# Editing a minibinder against a bacterial Hsp20/alpha crystallin family protein

The target is a bacterial Hsp20/alpha crystallin family protein.

Target sequence: MARDAFRFLPLFLPGAQTARQPEWQPSVDVYRSRNGWLVKFDLAGVHPKDVEWSVAGNALTVRGARRDSLMEEGCRHYHMEITYSRFERRVEVPGDLSSARITTEYRDGMLLVRIEEAGT

Starting binder sequence: GIPVSPIKLSEDTYAFSVRVWKDDGSLPEIDEKLLSKLEKDMDVEIYEDGNDVVLLIIAKKKNIKKLIKFIRKTAKKNGVKPNLKHIENLLQ

The predicted pose of the binder on its target:
């Protein structure tokens, strides 16, 4: 079969049309607390095992992948709005985070990152 | 180096992303006997991300010291320094 029949469906071919899905970026809220920062990432549908975070200089970076793990066998796409992709979100705050104490918690699809500045 | 990303899941359970990389860009070695020993106490998945090795771990708090020991031994084997700040904070 000629592959011309698939050219009008470029979104289903690897690399075709540079039609890779736009990367999803998680929404974020940043709060100034008494002793530092609270950063909340909306990671709905992301398994916490698939999340990596790091701090460098004044930046907190969260990266990982959101996978379509709830798709049942035998289902076909009908209407799709959720982006299932790798993600990376960088958040900058005033100050140097290298000596900050960082704790994190994942609950209900949210990653909460507590940043406690040294000496406060 | 070996950066470690802890994430609290509950009062006694954490997820860890442990990324192992070498300055010269070569693929790090993971000792299979050490990995097998770690797998007896926690859920471990391992994969390559480019020239990095990534361990994805679900562990109970009581087993964090065993994970730290594994990381230190892995760091020594690969001639790199581990970054244990964030995981050691969980023991305080």
């Amino acid at each position: 079969m000629a592959r011309d029949a698939f050219r009008f469906l470029p979104l289903f071919l690897p690399g075709a049309q540079t039609a890779r899905q736009p990367e999803w970026q998680p929404s974020v809220d940043v709060y100034r607390s008494r002793n530092g920062w609270l950063v909340k990432f909306d990671l709905a549908g992301v398994h916490p095992k698939d999340v990596e975070w790091s701090v460098a200089g004044n930046a907190l970076t969260v990266r990982g992948a959101r996978r379509d793990s709830l798709m049942e066998e035998g289902c076909r796409h009908y209407h799709m709005e959720i982006t299932y992709s790798r993600f990376e979100r960088r958040v900058e705050v005033p100050g140097d985070l290298s000596s900050a104490r960082i704790t994190t918690e994942y609950r209900d699809g949210m990653l909460l990152v507590r940043i406690e500045e040294a000496g406060t | 180096g070996i950066p470690v990303s802890p994430i609290k899941l509950s009062e006694d359970t954490y997820a860890f992303s442990v990324r192992v990389w070498k300055d010269d860009g070569s693929l790090p070695e993971i000792d299979e006997k050490l990995l097998s020993k770690l797998e007896k106490d926690m859920d471990v998945e391992i994969y390559e991300d480019g020239n990095d090795v990534v361990l994805l771990i679900i562990a109970k708090k009581k087993n964090i010291k065993k994970l730290i020991k594994f990381i230190r031994k892995t760091a020594k084997k690969n001639g790199v320094k581990p970054n244990l700040k964030h995981i050691e904070n969980l023991l305080q």

All structures and binding changes described here are computed predictions, not laboratory measurements.

## 1. p.Asp49Asn and p.Lys85Glu

The binder's Asp49, on strand 3, grazes target Arg86, while its Lys85, on helix 3, hydrogen-bonds to the backbone of target loop residues Ser98 and Ala100. For binding, p.Asp49Asn with p.Lys85Glu is predicted to be highly detrimental. The mutant has no reliable pose, and the starting binder remains the parent sequence, the best design so far and the base for further edits. Glutamate cannot replace lysine as a hydrogen-bond donor, and asparagine gives up a charge near an arginine, so either edit could contribute.

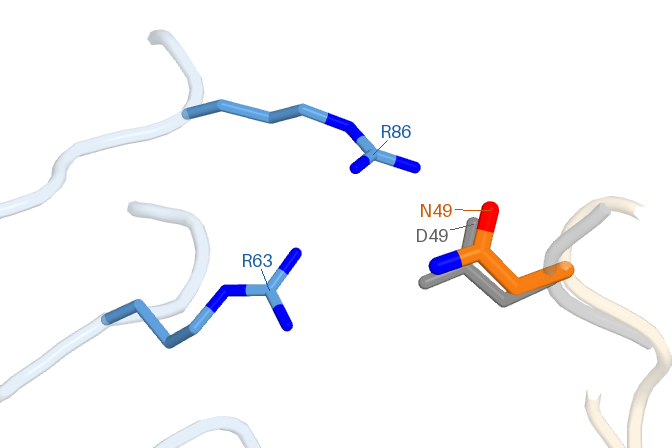
Binder p.Asp49Asn on the parent's pose, with the old side chain gray, the new one orange, and target Arg63 and Arg86 blue. Dashes in these pictures mark polar contacts in a single prediction; a bond that most other predictions lack is treated as absent in the text.

## 2. p.Ile57Asn

Binder Ile57, on strand 4, makes only marginal contact with target Lys49. The model suggests that p.Ile57Asn leaves affinity far lower than before, so the parent sequence stays. No dependable complex emerges. So faint a contact hardly explains the loss; perhaps the hydrophobic isoleucine supports the binder's own fold.

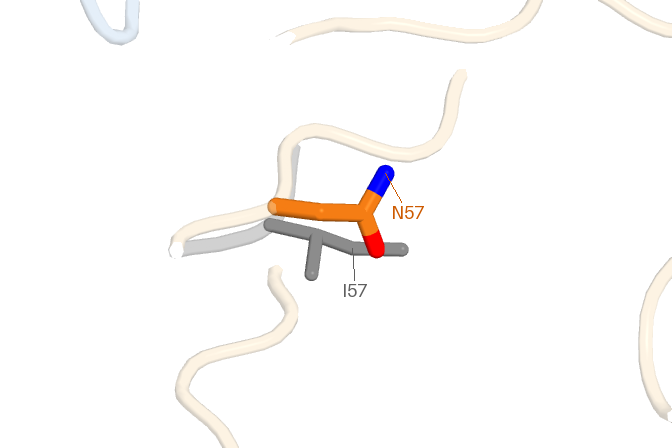
Binder p.Ile57Asn on the parent's pose, with no target residue near enough to draw.

## 3. p.Ser5Gly and p.Asp43Glu

On binder strand 1, Ser5 lies against target Glu52 and Trp53 and hydrogen-bonds to the latter's backbone. Binder Asp43, on strand 3, forms a salt bridge with target Lys49. Together, p.Ser5Gly and p.Asp43Glu are expected to strongly disfavor complex formation, and both are dropped. The mutant cannot be placed with confidence. Glycine removes a hydroxyl and may loosen the strand, although this pair does not isolate its effect.

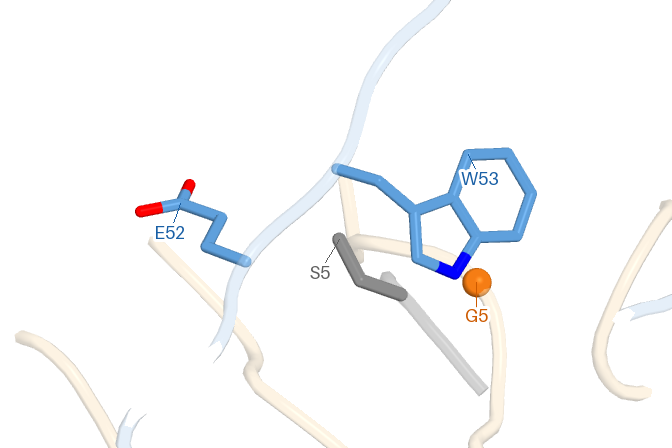
Binder p.Ser5Gly on the parent's pose, beside target Glu52 and Trp53.

## 4. p.Ser17Gln and p.Leu56Ala

Binder Ser17, on strand 2, touches target Glu52, and binder Leu56, on strand 4, rests against target Lys49. With p.Ser17Gln and p.Leu56Ala, predicted affinity goes up, and this mutant becomes the parent sequence. Gln17 hydrogen-bonds to the backbone of target Lys49 and contacts target Val51 and Glu52. Ala56 still reaches Lys49, and binder Ala15 now meets target Pro48. A longer reach at position 17 and less bulk at 56 may each improve the fit.

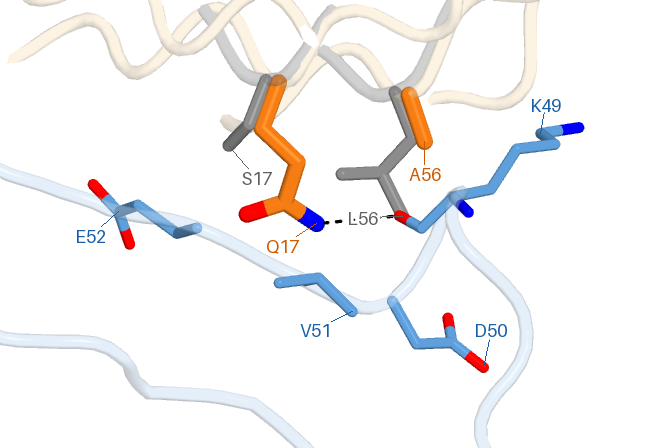
Binder p.Ser17Gln and p.Leu56Ala with target Lys49, Asp50, Val51 and Glu52.

## 5. p.Ala56Trp

The edit p.Ala56Trp puts a large aromatic ring where the binder's alanine meets target Lys49. In predicted binding, the mutant underperforms the parent sequence, so alanine stays. Trp56 contacts target Pro48 and Lys49, but the pose shifts. Binder Ala15 loses target Pro48, binder Gln17 loses target Val51, and binder Asp43 loses its salt bridge. The rigid ring seems to make room for itself at its neighbors' expense.

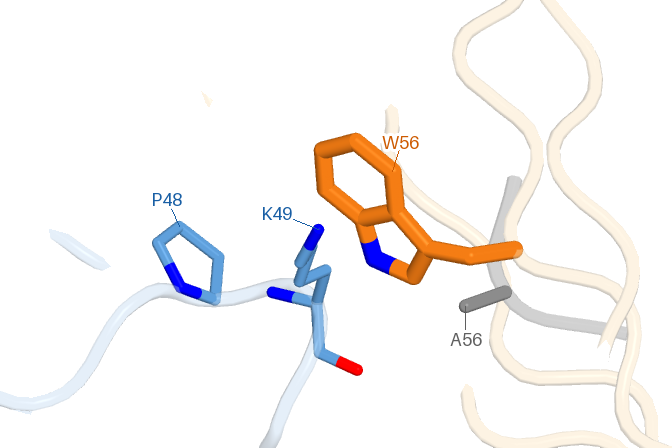
Binder p.Ala56Trp with target Pro48 and Lys49.

## 6. p.Ala56Lys and p.Lys85Ile

Binder Ala56 touches target Lys49, and binder Lys85 bonds to the target backbone at Ser98 and Ala100. Computationally, the binder carrying p.Ala56Lys and p.Lys85Ile binds comparably to the parent sequence, which is retained. Lys56 keeps the Lys49 contact and forms a salt bridge with target Asp50, but sits near the like charge of target Arg67. Ile85 has no lasting contact, the pose moves, and binder Gln17 loses target Val51. Gains and losses may cancel.

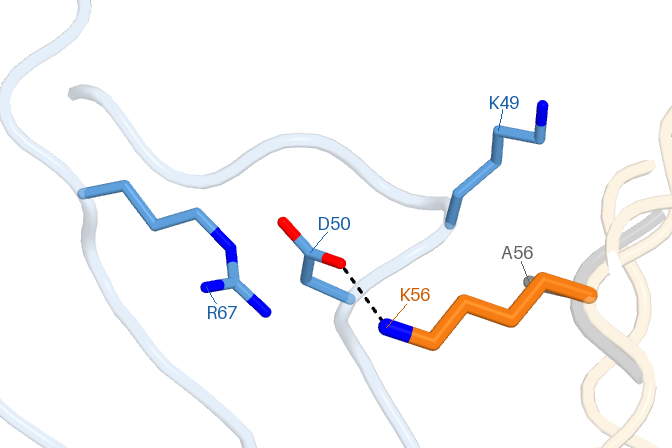
Binder p.Ala56Lys with target Lys49, Asp50 and Arg67.

## 7. p.Ile7Tyr

Ile7, on binder strand 1, nestles among target Val51, Trp53, Tyr106 and Leu111. For binding, p.Ile7Tyr is predicted to be severely detrimental, and it is discarded. Tyr7 hydrogen-bonds to the backbone of target Val51 and Glu52 and touches both, along with Trp53 and Leu111. However, it no longer meets Tyr106, the pose shifts, and binder Ala15 leaves target Pro48. This hydrophobic patch probably suits a compact aliphatic side chain, and new hydrogen bonds do not appear to offset a poorer fit.

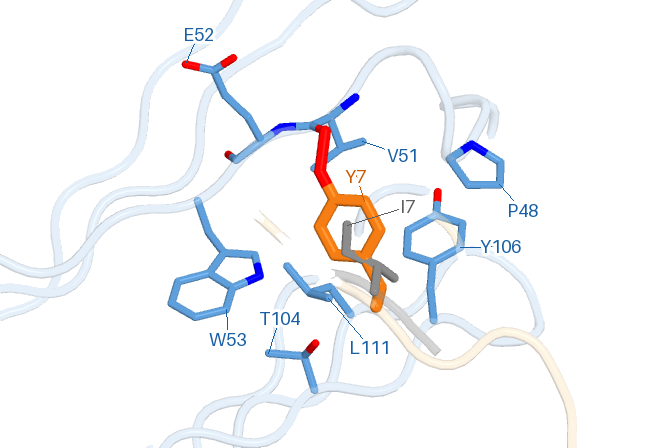
Binder p.Ile7Tyr among target residues including Val51, Glu52, Trp53, Tyr106 and Leu111.

## 8. p.Ser5Gln and p.Glu45Met

Binder Ser5 sits against target Glu52 and Trp53, bonding to the Trp53 backbone, while Glu45, on binder strand 3, forms a salt bridge with target Lys49. The model suggests that p.Ser5Gln with p.Glu45Met leaves affinity much lower, and neither is kept. There is no trustworthy pose to inspect. Glutamine may be too long for the serine's place, and methionine cannot pair with a charge; either could matter.

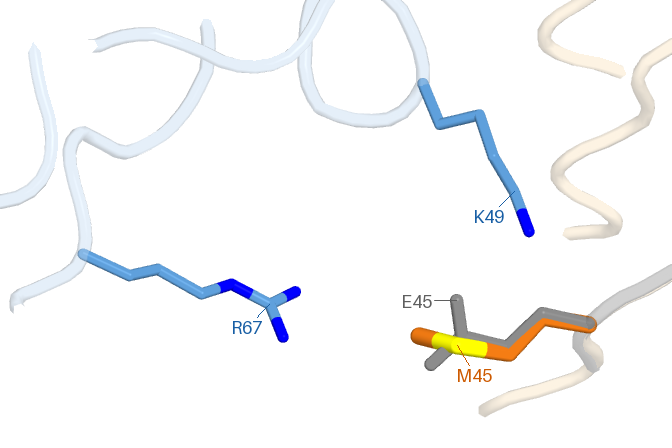
Binder p.Glu45Met on the parent's pose, beside target Lys49 and Arg67.

## 9. p.Pro3Asn and p.Asn89Gln

Pro3, on binder strand 1, has no consistent target contact, and Asn89, on binder helix 3, leans on target Arg101. The combination of p.Pro3Asn and p.Asn89Gln is expected to favor complex formation, and both enter the parent sequence. Asn3 hydrogen-bonds to target Glu52 and the Trp53 backbone. Gln89 keeps Arg101 and adds a hydrogen bond to the backbone of target Ile102. The pose shifts, and binder Ile7 gains target Glu105. Both amides plausibly help by satisfying backbone groups on the target's strands.

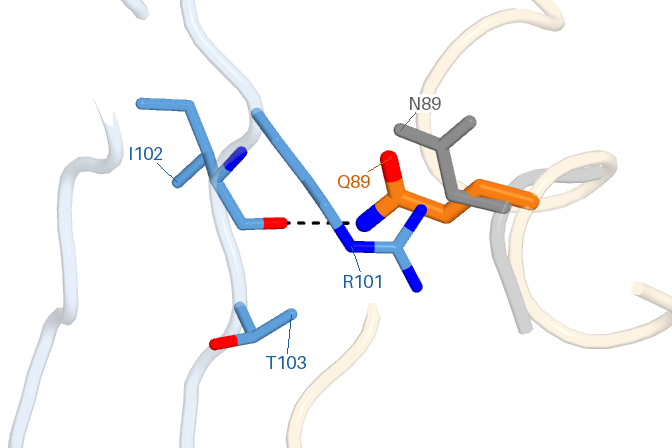
Binder p.Asn89Gln with target Arg101, Ile102 and Thr103.

## 10. p.Pro6Leu and p.Lys8Arg

On strand 1, binder Pro6 rests on target Trp53, and its backbone hydrogen-bonds to target Trp53 and Thr104. Binder Lys8 pairs backbone to backbone with target Thr104 and Tyr106 and touches target Glu105. With p.Pro6Leu and p.Lys8Arg, predicted affinity falls steeply, so the parent sequence stands. No convincing pose is found. Arginine preserves lysine's charge, making the loss of proline's constraining ring the more tempting explanation, but the edits are not separated.

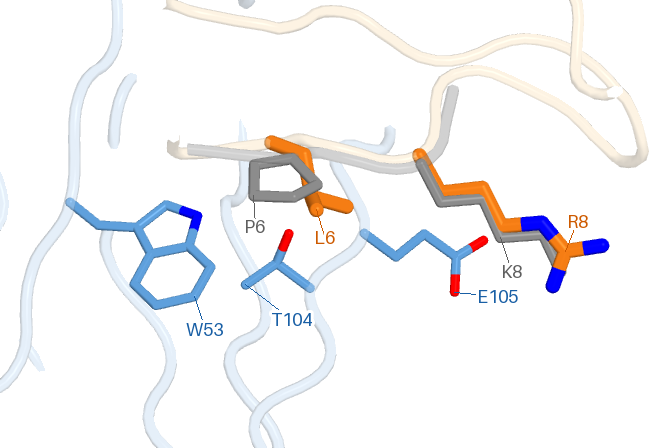
Binder p.Pro6Leu and p.Lys8Arg on the parent's pose, beside target Trp53, Thr104 and Glu105.

## 11. p.Gln17Asn

Binder Gln17 bonds to the backbone of target Lys49 and touches target Val51 and Glu52; p.Gln17Asn shortens it by one methylene. In modelled binding, the mutant outperforms the parent sequence and replaces it. Asn17 makes the same contacts, so these do not explain the gain. A shorter side chain may simply have less flexibility to lose.

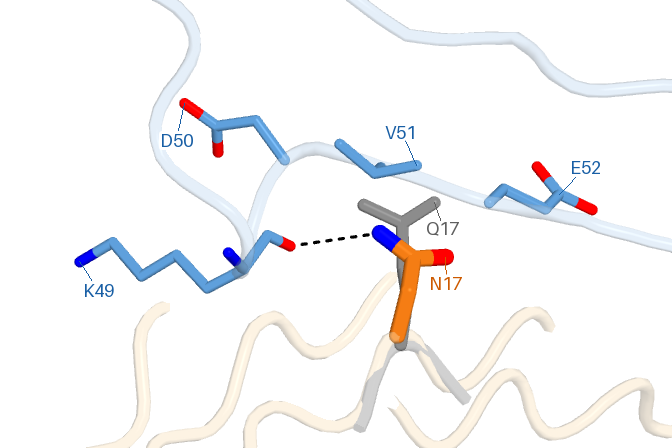
Binder p.Gln17Asn with target Lys49, Asp50, Val51 and Glu52.

## 12. p.Ile58Val and p.Asn63Asp

Binder Ile58, on strand 4, lies against target Lys49, whereas binder Asn63, on helix 2, has no stable target contact. Computationally, the mutant with p.Ile58Val and p.Asn63Asp binds about as well as the parent sequence and is not adopted. Val58 still meets Lys49, and Asp63 finds no partner, suggesting that isoleucine's extra carbon adds little.

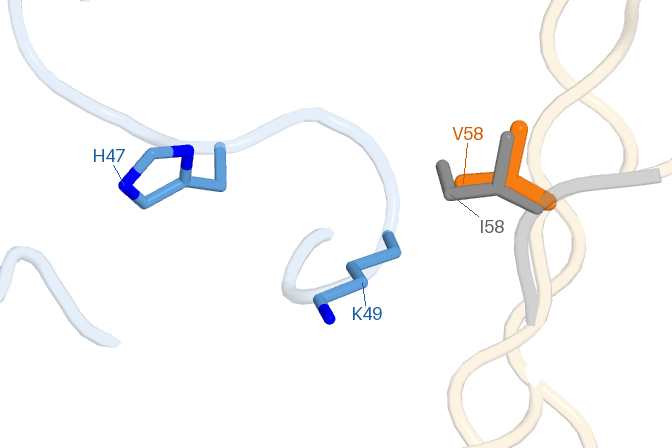
Binder p.Ile58Val with target His47 and Lys49.

## 13. p.Thr13Ile and p.Ile58Val

Thr13, on binder strand 2, makes no regular target contact, while binder Ile58 touches target Lys49. For binding, p.Thr13Ile with p.Ile58Val is predicted to be neutral, leaving the parent sequence unchanged. Val58 again preserves its contact, and Ile13 gains none. Added hydrophobic surface presumably helps little without something to cover.

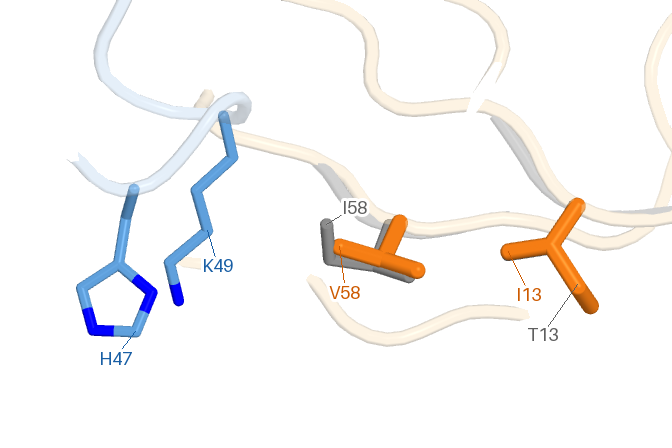
Binder p.Ile58Val and p.Thr13Ile with target His47 and Lys49.

## 14. p.Asn17Val and p.Ile58Asp

Binder Asn17 hydrogen-bonds to the backbone of target Lys49 and contacts target Val51 and Glu52; binder Ile58 also meets Lys49. The model suggests that p.Asn17Val with p.Ile58Asp leaves affinity higher than before, and both carry forward. Val17 gives up the hydrogen bond and lies against Lys49 and Glu52. Asp58 touches Lys49, but the salt bridge gained with that lysine comes from binder Asp43. Binder Ala15 and Arg19 stop packing against Lys49 and Glu52, respectively. Valine's preference for strands, extra negative charge near the lysine, or both may account for the gain.

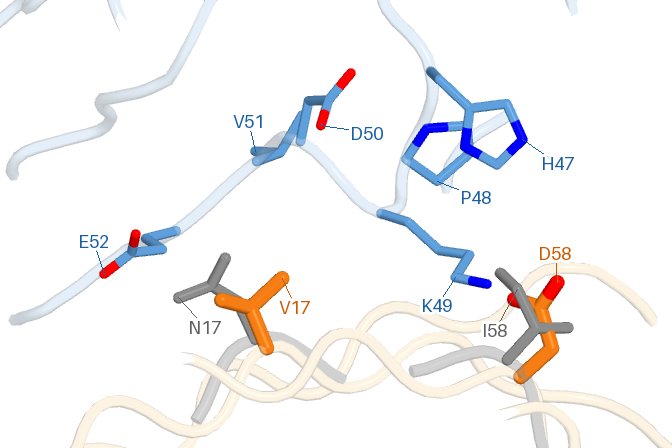
Binder p.Asn17Val and p.Ile58Asp with target His47 through Glu52.

## 15. p.Asp43Glu and p.Ile46Met

On binder strand 3, Asp43 forms its salt bridge with target Lys49, and Ile46 brushes target Ala2. Together, p.Asp43Glu and p.Ile46Met are expected to leave complex formation essentially unaffected, and neither is retained. Glu43 only skims Lys49, and Met46 has no persistent contact. This salt bridge seems dispensable here, which casts suspicion on p.Ser5Gly in mutant 3, although that parent sequence differs.

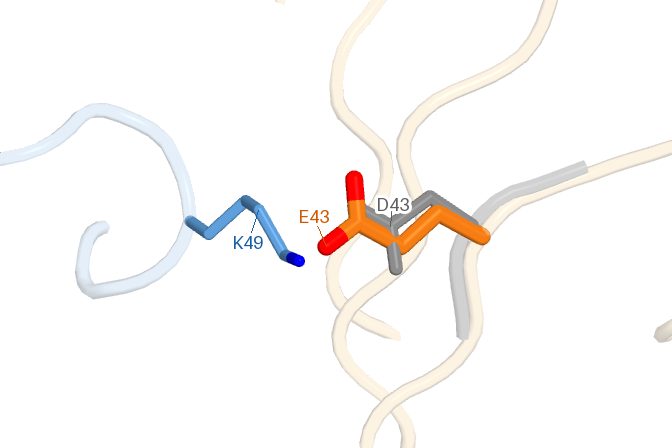
Binder p.Asp43Glu with target Lys49.

## 16. p.Leu27Ala and p.Tyr47Ser

Neither Leu27, in a binder loop, nor Tyr47, on binder strand 3, consistently touches the target. With p.Leu27Ala and p.Tyr47Ser, predicted affinity is roughly flat, and the parent sequence is kept. The smaller replacements also lack lasting contacts, so bulk at these positions appears unimportant to the interface.

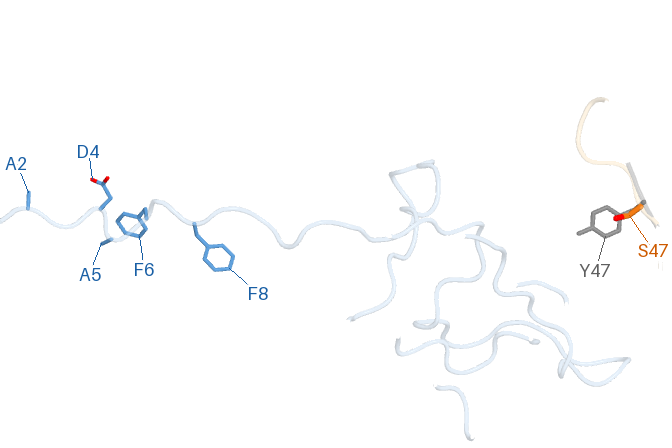
Binder p.Tyr47Ser with target Ala2, Asp4, Ala5, Phe6 and Phe8.

## 17. p.Pro6Thr and p.Glu48Tyr

Binder Pro6 lies on target Trp53 and bonds through its backbone to target Trp53 and Thr104. Binder Glu48, on strand 3, has no settled target contact. In predicted binding, the mutant with p.Pro6Thr and p.Glu48Tyr greatly underperforms the parent sequence and is set aside. Its pose is uncertain. Both mutants that replace Pro6 fare poorly, suggesting that its ring shapes the strand against Trp53, though each carries a second edit.

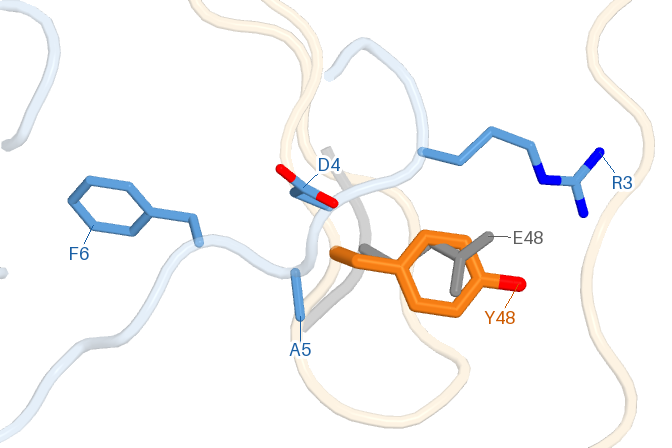
Binder p.Glu48Tyr on the parent's pose, beside target Arg3, Asp4, Ala5 and Phe6.

## 18. p.Asn3Asp and p.Asp58Ala

Binder Asn3 hydrogen-bonds to the backbone of target Trp53, and binder Asp58 touches target Lys49. Computationally, the binder carrying p.Asn3Asp and p.Asp58Ala binds far less favorably than the parent sequence, which stays. No credible pose results. Asp3 lacks the amide's hydrogen-bond donor and may repel target Glu52, while Ala58 removes negative charge near Lys49. Either could underlie the loss.

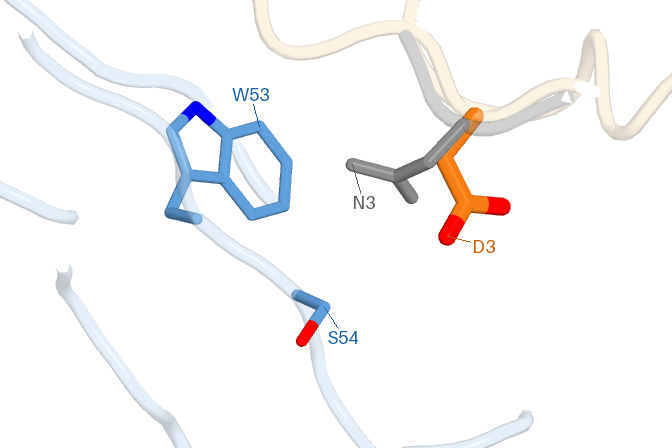
Binder p.Asn3Asp on the parent's pose, beside target Trp53 and Ser54.

## What this target wants from a binder

The best design overall is mutant 14, which carries p.Pro3Asn, p.Ser17Val, p.Leu56Ala, p.Ile58Asp and p.Asn89Gln relative to the start. Its predicted binding is far better than the starting binder's, and its interface is modelled with confidence.

Final binder sequence: GINVSPIKLSEDTYAFVVRVWKDDGSLPEIDEKLLSKLEKDMDVEIYEDGNDVVLAIDAKKKNIKKLIKFIRKTAKKNGVKPNLKHIEQLLQ

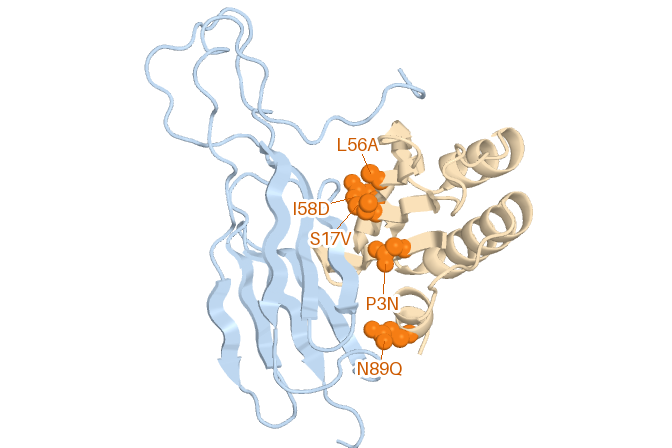
The final complex, with the target pale blue, the binder pale orange, and side chains that differ from the start as orange spheres.

The predictions favor a binder whose strand 1 hydrogen-bonds to target Trp53, Thr104 and Tyr106. Along that strand, they favor a neutral amide at position 3, a small hydroxyl at 5, proline at 6, a compact hydrophobe at 7 and intact backbone pairing at 8. Of these, only position 7 is tested alone.

Around target Lys49, they favor modest bulk and acidic neighbors: valine at binder position 17, alanine at 56, and carboxylates at 45 and 58, with the salt bridge from 43 apparently less important. Binder Arg19 and Asp49 add salt bridges to target Glu52 and Arg86, respectively. On binder helix 3, Lys85 and Gln89 hydrogen-bond to the target backbone, while His86 rests against target Trp53 and Ile102.

The predictions argue against tyrosine at binder position 7, tryptophan at 56 and a polar replacement for Ile57. On weaker evidence from paired edits, they also discourage replacing Ser5 or Pro6, or placing negative charge at 3 or 85.